# Tuning a minibinder against the fumarate and nitrate reduction regulatory protein

The target was the fumarate and nitrate reduction regulatory protein of Gammaproteobacteria, an oxygen-sensing transcription factor, and the binder was a 69-residue miniprotein.

Target sequence: MLSIARIAVSASFCIPFTLNEHELDQLDNIIERKKPIQKGQTLFKAGDELKSLYAIRSGTIKSYTITEQGDEQITGFHLAGDLVGFDAIGSGHHPSFAQALETSMVCEIPFETLDDLSGKMPNLRQQMMRFNER

Starting design: SDSSRYEPALYVADKAIKSGNPEHLKYLKMFPKEILKDVYENLEKNRDKYSNKEALEIAKKVLEELISQ

The two are predicted to dock like this:
């Protein structure tokens, strides 16, 4: 019987990286569950500082920008198994919104710590770069 | 047009077909008709990559209805 009342979140469950057991253990130490994000709430808004990446456990997230004319332009649609937040890596700030279309469960991965780990873990860094290209 | 990206719309349809769960198809209404036409054409051209033919036909029917509105 699991003695932990909290959701134990494995990095392999949260993120689509191929990592060895030591690398996964390092990520497990920094990954945090968030309370459910309700329909209409955002993970981040355009202009927000990059603080975390988010792994979608369940639900549906829309990412979008707003044009100069005030129109929404959808830039991404994210489901369970997807990783969100890479849009901010280049500038340090999110250019887009990420909004829940239904109650959604996410794992939060603090970017500074993840970035530090990736400097010691070449495989992790290579895989992060592939997601950043999206 | 530049209003919405084709790739997110295709992703919604592709995932609904591969999972066999049509619930995500309701989000296709959020995309312009021009984008939905391109998604429909992609599904037709690539129909052989989808093993769940029933889910494929459901997705195509939803797209047809949205395009014709």
């Amino acid at each position: 019987m699991l003695s932990i009342a909290r959701i134990a979140v494995s990095a392999s469950f949260c993120i689509p990286f191929t990592l060895n057991e030591h690398e996964l253990d390092q990520l497990d130490n920094i990954i945090e569950r968030k309370k459910p994000i309700q329909k209409g709430q955002t993970l981040f808004k355009a202009g927000d500082e990059l603080k975390s990446l988010y792994a979608i456990r369940s639900g549906t997230i829309k990412s979008y920008t707003i044009t100069e004319q005030g129109d929404e332009q959808i830039t991404g649609f994210h489901l369970a198994g997807d990783l969100v937040g890479f849009d901010a890596i280049g500038s340090g700030h999110h250019p887009s919104f990420a909004q829940a279309l239904e109650t959604s469960m996410v794992c939060e991965i603090p970017f500074e710590t993840l970035d530090d780990l990736s400097g010691k873990m070449p495989n992790l860094r290579q895989q992060m770069m592939r997601f950043n290209e999206r | 047009s530049d209003s919405s990206r084709y790739e997110p719309a295709l992703y919604v349809a592709d995932k609904a077909i591969k999972s066999g769960n049509p619930e995500h198809l309701k989000y296709l209404k959020m995309f312009p008709k021009e984008i939905l036409k391109d998604v429909y054409e992609n599904l037709e051209k690539n129909r052989d990559k989808y093993s769940n033919k029933e889910a494929l036909e459901i997705a195509k029917k939803v797209l047809e209805e949205l395009i014709s509105q």

The binder lay with two helices against a surface made largely of strands. From its first helix, P8 rested on target I74, T75 and G76, while Y11, V12 and K15 covered target F77 and L79, with Y11 also hydrogen-bonding to target D82. From the second helix and the loop after it, H24, Y27, M30 and F31 spread across target T60, K62, I74, F77, L79 and L101.

All structures and binding changes here were computed by a model that scored predicted interfaces, not measured. Each mutant carried changes to the binder and was compared with the parent, the best design up to that point.

## 1. M30E

M30, in the second helix, lay against target K62 and L101. With glutamate there, the mutant was inferior by the score. The model could not place it with confidence, perhaps because a charged group suited the greasy L101 poorly, despite the lysine nearby.

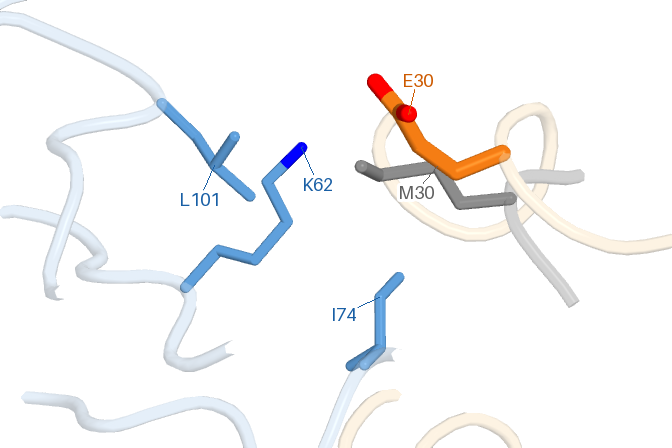
M30E beside target K62, I74 and L101, with the old side chain gray, the new one orange and target residues blue. Dashes in these pictures mark polar contacts in a single prediction; the description keeps to bonds found in a majority of the models.

## 2. R5Q

R5, in the first helix, only grazed target I74. Glutamine was predicted to improve binding, and this mutant became the parent. Q5 settled against target Q73 and I74 and hydrogen-bonded to the I74 backbone. Its shorter, neutral side chain probably matched the exposed strand better than arginine had.

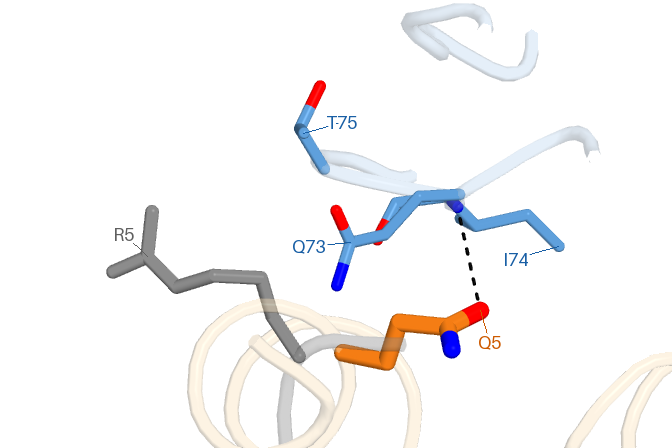
R5Q with target Q73, I74 and T75.

## 3. S4P

S4, in the loop before the first helix, brushed target Q73, I74 and T75. The proline mutant proved superior by the score and was carried forward along with Q5. P4 made only faint contact with I74 and T75, so contacts did not explain the gain. Proline restricts the backbone and may have steadied the start of the helix.

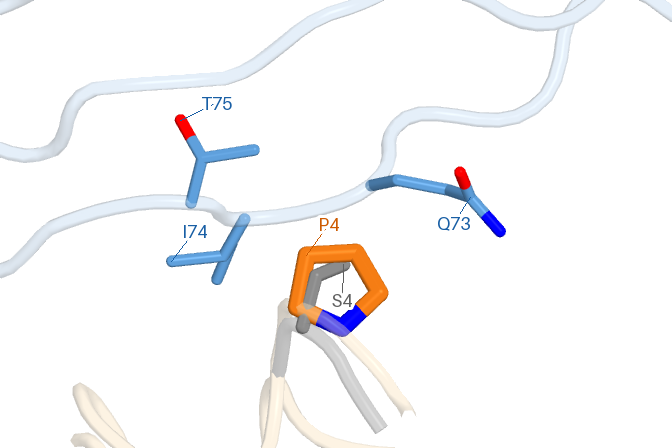
S4P near target Q73, I74 and T75.

## 4. H24P

H24, in the second helix, rested on target L79. Proline left predicted binding about the same, and the parent was retained. P24 scarcely reached L79, while binder F31 gained contact with target F77. The histidine appeared dispensable.

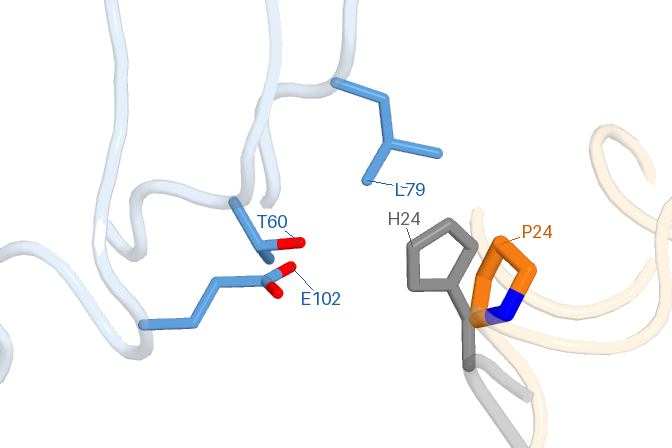
H24P with target T60, L79 and E102.

## 5. Y27T and F31Y

Y27 covered target T60, F77 and L101, and F31, just past the second helix, touched target I74. Together the changes were predicted to impair binding severely. No reliable pose emerged. Threonine removed a broad ring and tyrosine put a hydroxyl near a nonpolar patch, so either could have been responsible.

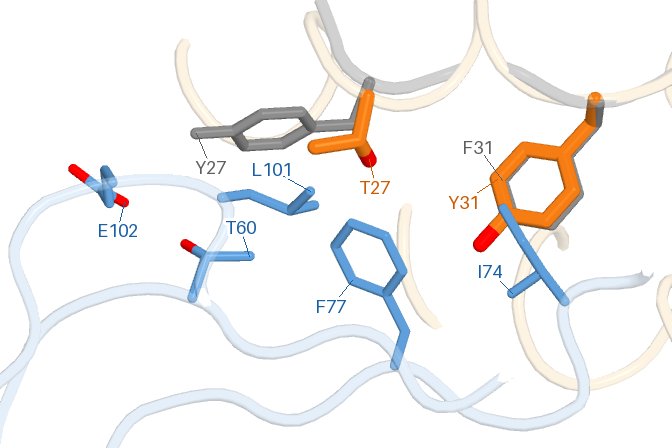
Y27T and F31Y overlaid on the parent's pose, with target T60, I74, F77, L101 and E102.

## 6. P4E and Q5E

P4 lightly touched target I74 and T75, while Q5 lay on target Q73 and I74 and bonded to the I74 backbone. By the score, the double glutamate mutant was inferior. Yet E5 kept those contacts, E4 remained peripheral, and binder M30 and F31 gained contact with target F77. Added negative charge or lost rigidity may have mattered, but the contacts offered no explanation.

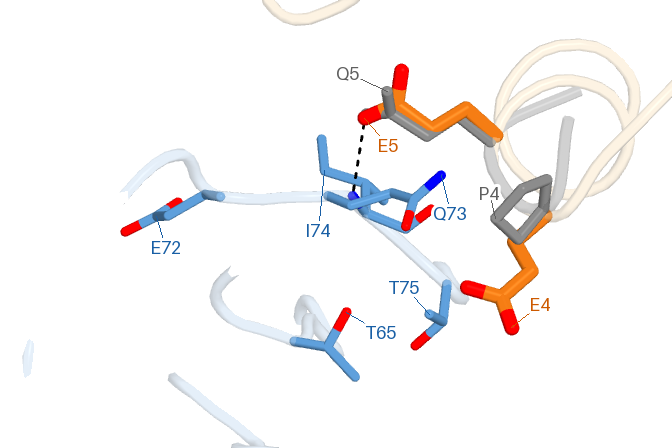
P4E and Q5E among target T65, E72, Q73, I74 and T75.

## 7. M30E

In the parent carrying P4 and Q5, M30 touched target I74 as well as K62 and L101. Glutamate in this setting was predicted to impair binding. E30 formed a salt bridge with K62, and binder F31 reached target F77, but methionine's packing was gone. An exposed ion pair competes with water and probably could not repay that loss.

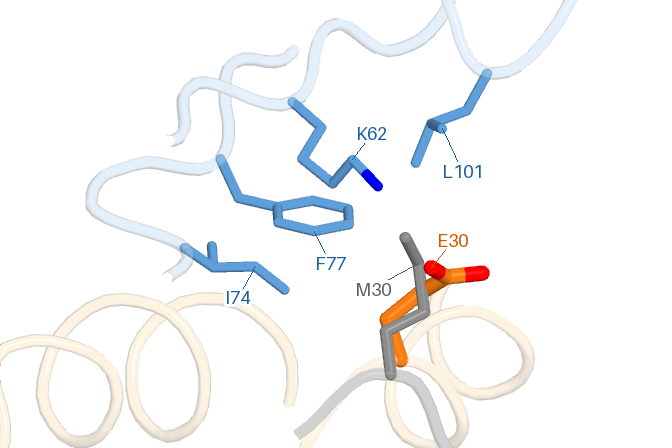
M30E with target K62, I74, F77 and L101.

## 8. H24P and M30E

H24 sat on target L79, and M30 on target K62, I74 and L101. This combination came out inferior by the score. P24 kept contact with L79, while E30 lay on target F77, as did binder F31, and formed no salt bridge. Glutamate was the likelier cause, since each change had been tried alone in this parent and only M30E had hurt.

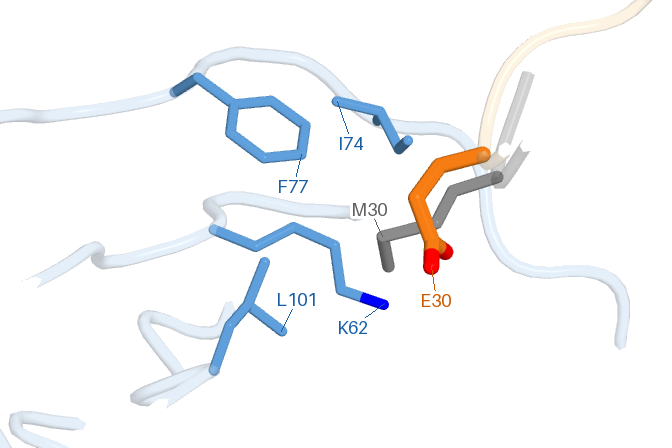
M30E beside target K62, I74, F77 and L101.

## 9. Q5M and F31Y

Q5 hydrogen-bonded to the backbone of target I74, a residue that F31 also touched. Methionine and tyrosine at these positions were predicted to impair binding greatly. The mutant's placement was uncertain. Methionine could not supply glutamine's hydrogen bond, but F31Y had also appeared in mutant 5, and their effects could not be separated.

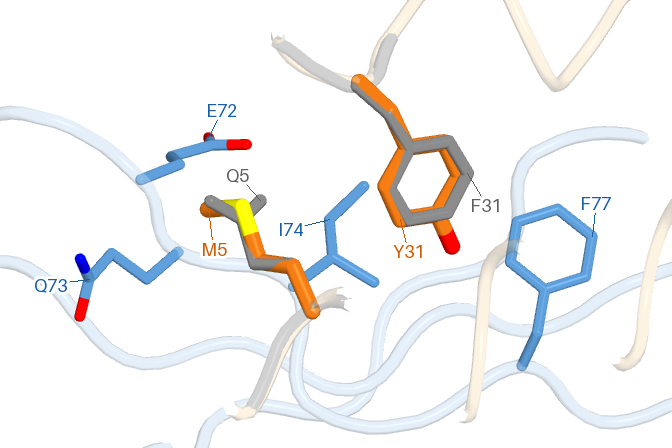
Q5M and F31Y superimposed on the parent's pose, near target E72, Q73, I74 and F77.

## 10. F31E

The ring of F31 leaned on target I74. Replacing it with glutamate gave a mutant far inferior by the score. The model found no convincing arrangement for the pair. This single change suggested that the position needed a nonpolar side chain, as a carboxylate is costly to strip of water and gains little from an isoleucine.

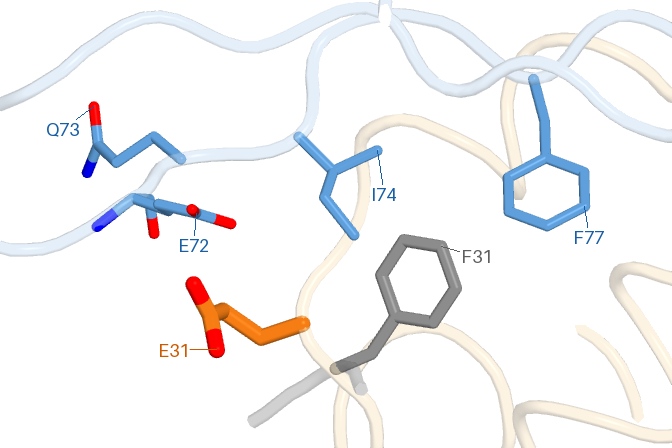
F31E laid onto the parent's pose, with target E72, Q73, I74 and F77.

## 11. E7L and M30G

E7, in the first helix, had no consistent target contact, whereas M30 touched target K62, I74 and L101. The pair was predicted to impair binding sharply. The pose became doubtful. Glycine removed the methionine's packing and may have loosened the helix, though a contribution from L7 could not be excluded.

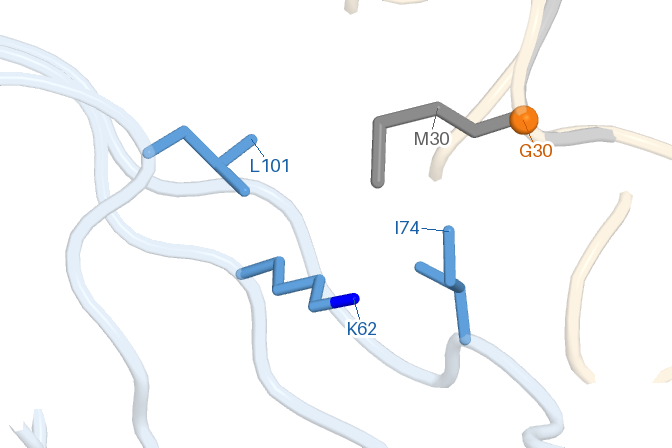
M30G overlaid on the parent's pose, with target K62, I74 and L101.

## 12. P8H

P8, in the first helix, nestled against target I74, T75 and G76. Histidine made the design much inferior by the score. It could not be docked with confidence. Because G76 has no side chain, the binder could approach the strand closely here, and a larger, polar ring probably fitted that space badly.

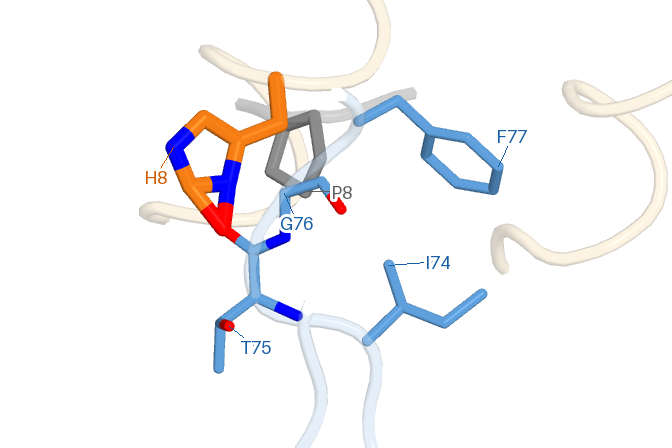
P8H against target I74, T75, G76 and F77.

## 13. M30R

M30 spanned target K62, I74 and L101. Arginine was predicted to impair binding by a wide margin. No dependable pose resulted. It probably brought positive charge too near K62 while matching the nonpolar neighbors poorly. Neither sign of charge had served as well as methionine.

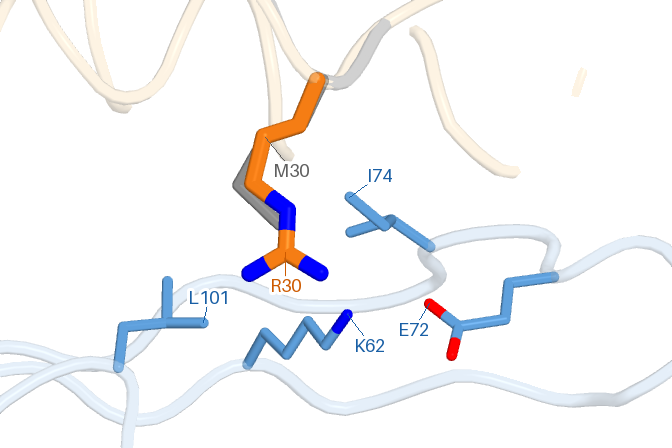
M30R placed on the parent's pose, among target K62, E72, I74 and L101.

## 14. Y27S

Y27 stretched from the second helix across target T60, F77 and L101. The serine mutant was far inferior by the score. Its position on the target was unresolved. Serine kept a hydroxyl but had none of the ring's reach, pointing to aromatic packing as tyrosine's main contribution, in agreement with mutant 5.

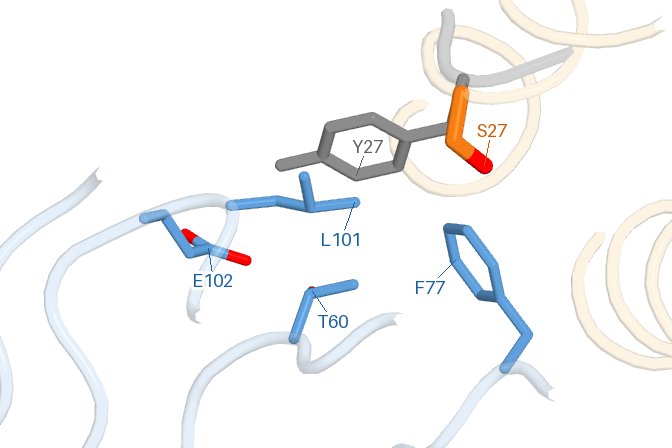
Y27S superimposed on the parent's pose, with target T60, F77, L101 and E102.

## 15. H24I and M30Y

H24 contacted target L79, and M30 contacted target K62, I74 and L101. These changes together were predicted to impair binding heavily. I24 still touched L79, but Y30 retained only I74. A rigid ring may have been unable to follow the surface as flexible methionine did, although the isoleucine was never tested alone.

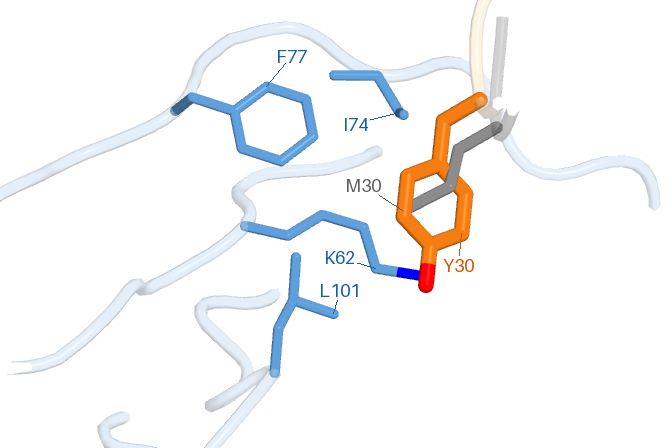
M30Y near target K62, I74, F77 and L101.

## 16. P8G

P8 lay along target I74, T75 and G76. With glycine in its place, the mutant was greatly inferior by the score. The model gave no trustworthy pose. Since both histidine and glycine fared badly, the site seemed to need proline's compact nonpolar ring, its backbone rigidity, or both.

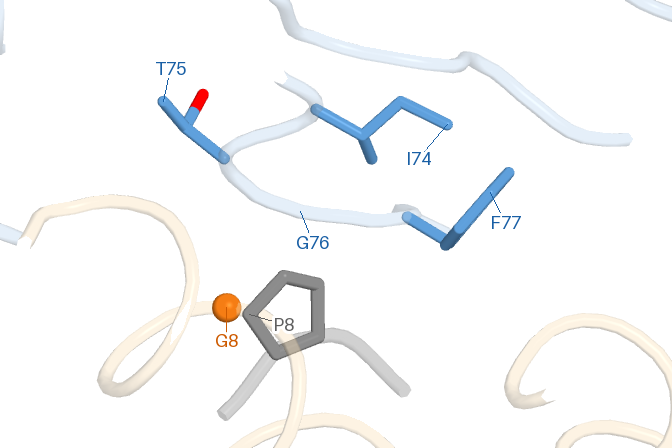
P8G with target I74, T75, G76 and F77.

## 17. Q5W

Q5 fitted against target Q73 and I74 and bonded to the I74 backbone. Tryptophan was predicted to impair binding drastically. The mutant lacked a well-defined pose. The bulky indole probably could not reproduce glutamine's close fit and hydrogen-bond geometry along the strand.

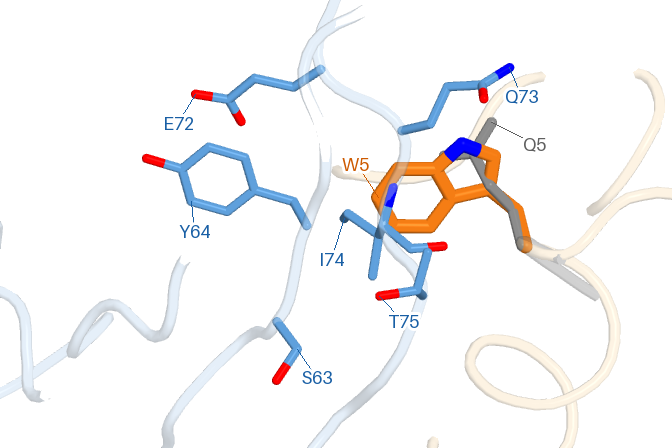
Q5W laid onto the parent's pose, beside target S63, Y64, E72, Q73, I74 and T75.

## 18. V12G and H24P

V12, in the first helix, touched target F77, and H24, in the second, touched target L79. This mutant was far superior by the score and became the parent. G12 only skimmed F77 and L79, while P24 rested on both. Binder Y11 left those residues and packed against target D82, and binder K15 gained a salt bridge to D82 and a hydrogen bond to the backbone of target A80.

H24P alone had been neutral in the same parent, so the gain appeared to require V12G, either by itself or in partnership with proline. Removing the valine side chain may have let the helices reseat and brought these polar partners into reach.

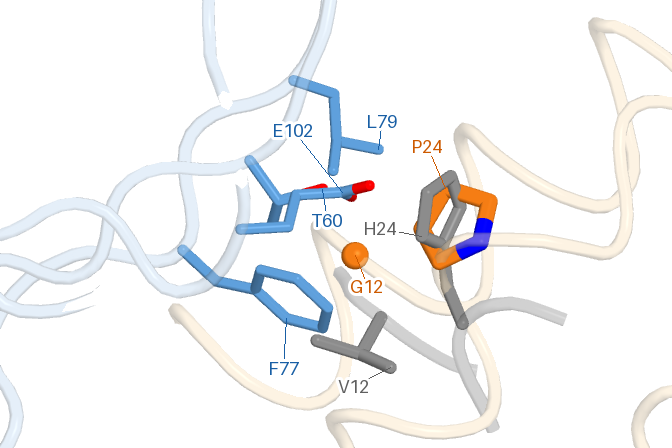
V12G and H24P with target T60, F77, L79 and E102.

## 19. L28F and E64K

In the new parent, L28 in the second helix touched target F77, while binder E64 in the fourth helix had no lasting target contact. The two changes were predicted to impair binding substantially. F28 still met F77 and K64 stayed clear of the target, but binder Y11 lost its hold on target D82, and binder F31 lost F77. The larger ring may have displaced its neighbors, though an indirect effect of the charge reversal remained possible.

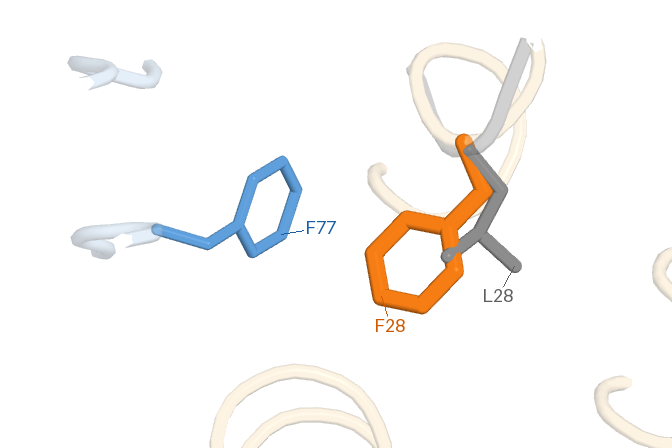
L28F next to target F77.

## What this target wants from a binder

The best design was mutant 18, which carried S4P, R5Q, V12G and H24P. It was far superior to the starting design by the score, and its interface was predicted with confidence.

Final design: SDSPQYEPALYGADKAIKSGNPEPLKYLKMFPKEILKDVYENLEKNRDKYSNKEALEIAKKVLEELISQ

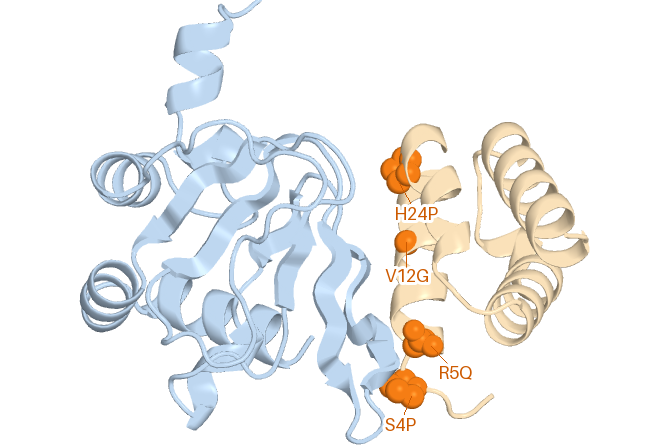
The final complex, with the target pale blue, the binder pale orange and side chains that differ from the start as orange spheres.

The predictions favored close nonpolar packing over target I74, F77, L79 and L101. On the binder, that meant a compact proline at 8, a broad tyrosine at 27, a flexible methionine at 30 and a phenylalanine at 31, with P24 and L28 completing the cover of F77. Glycine at 12 was favored in combination with proline at 24, as was proline at 4, just before the first helix.

Around this patch, the models favored well-placed polar side chains. Binder Q5 bonded to the backbone of target I74, Y11 to target D82 and R134, K15 to target D82 and the A80 backbone, and Y27 to target E102.

The predictions argued against charge at binder positions 30 and 31, even where a salt bridge could form, and against shrinking Y27, putting a bulky ring at 5, or replacing P8 with a larger or smaller residue. Tyrosine at 30 or 31 and phenylalanine at 28 also called for caution, though each was tried only alongside another change.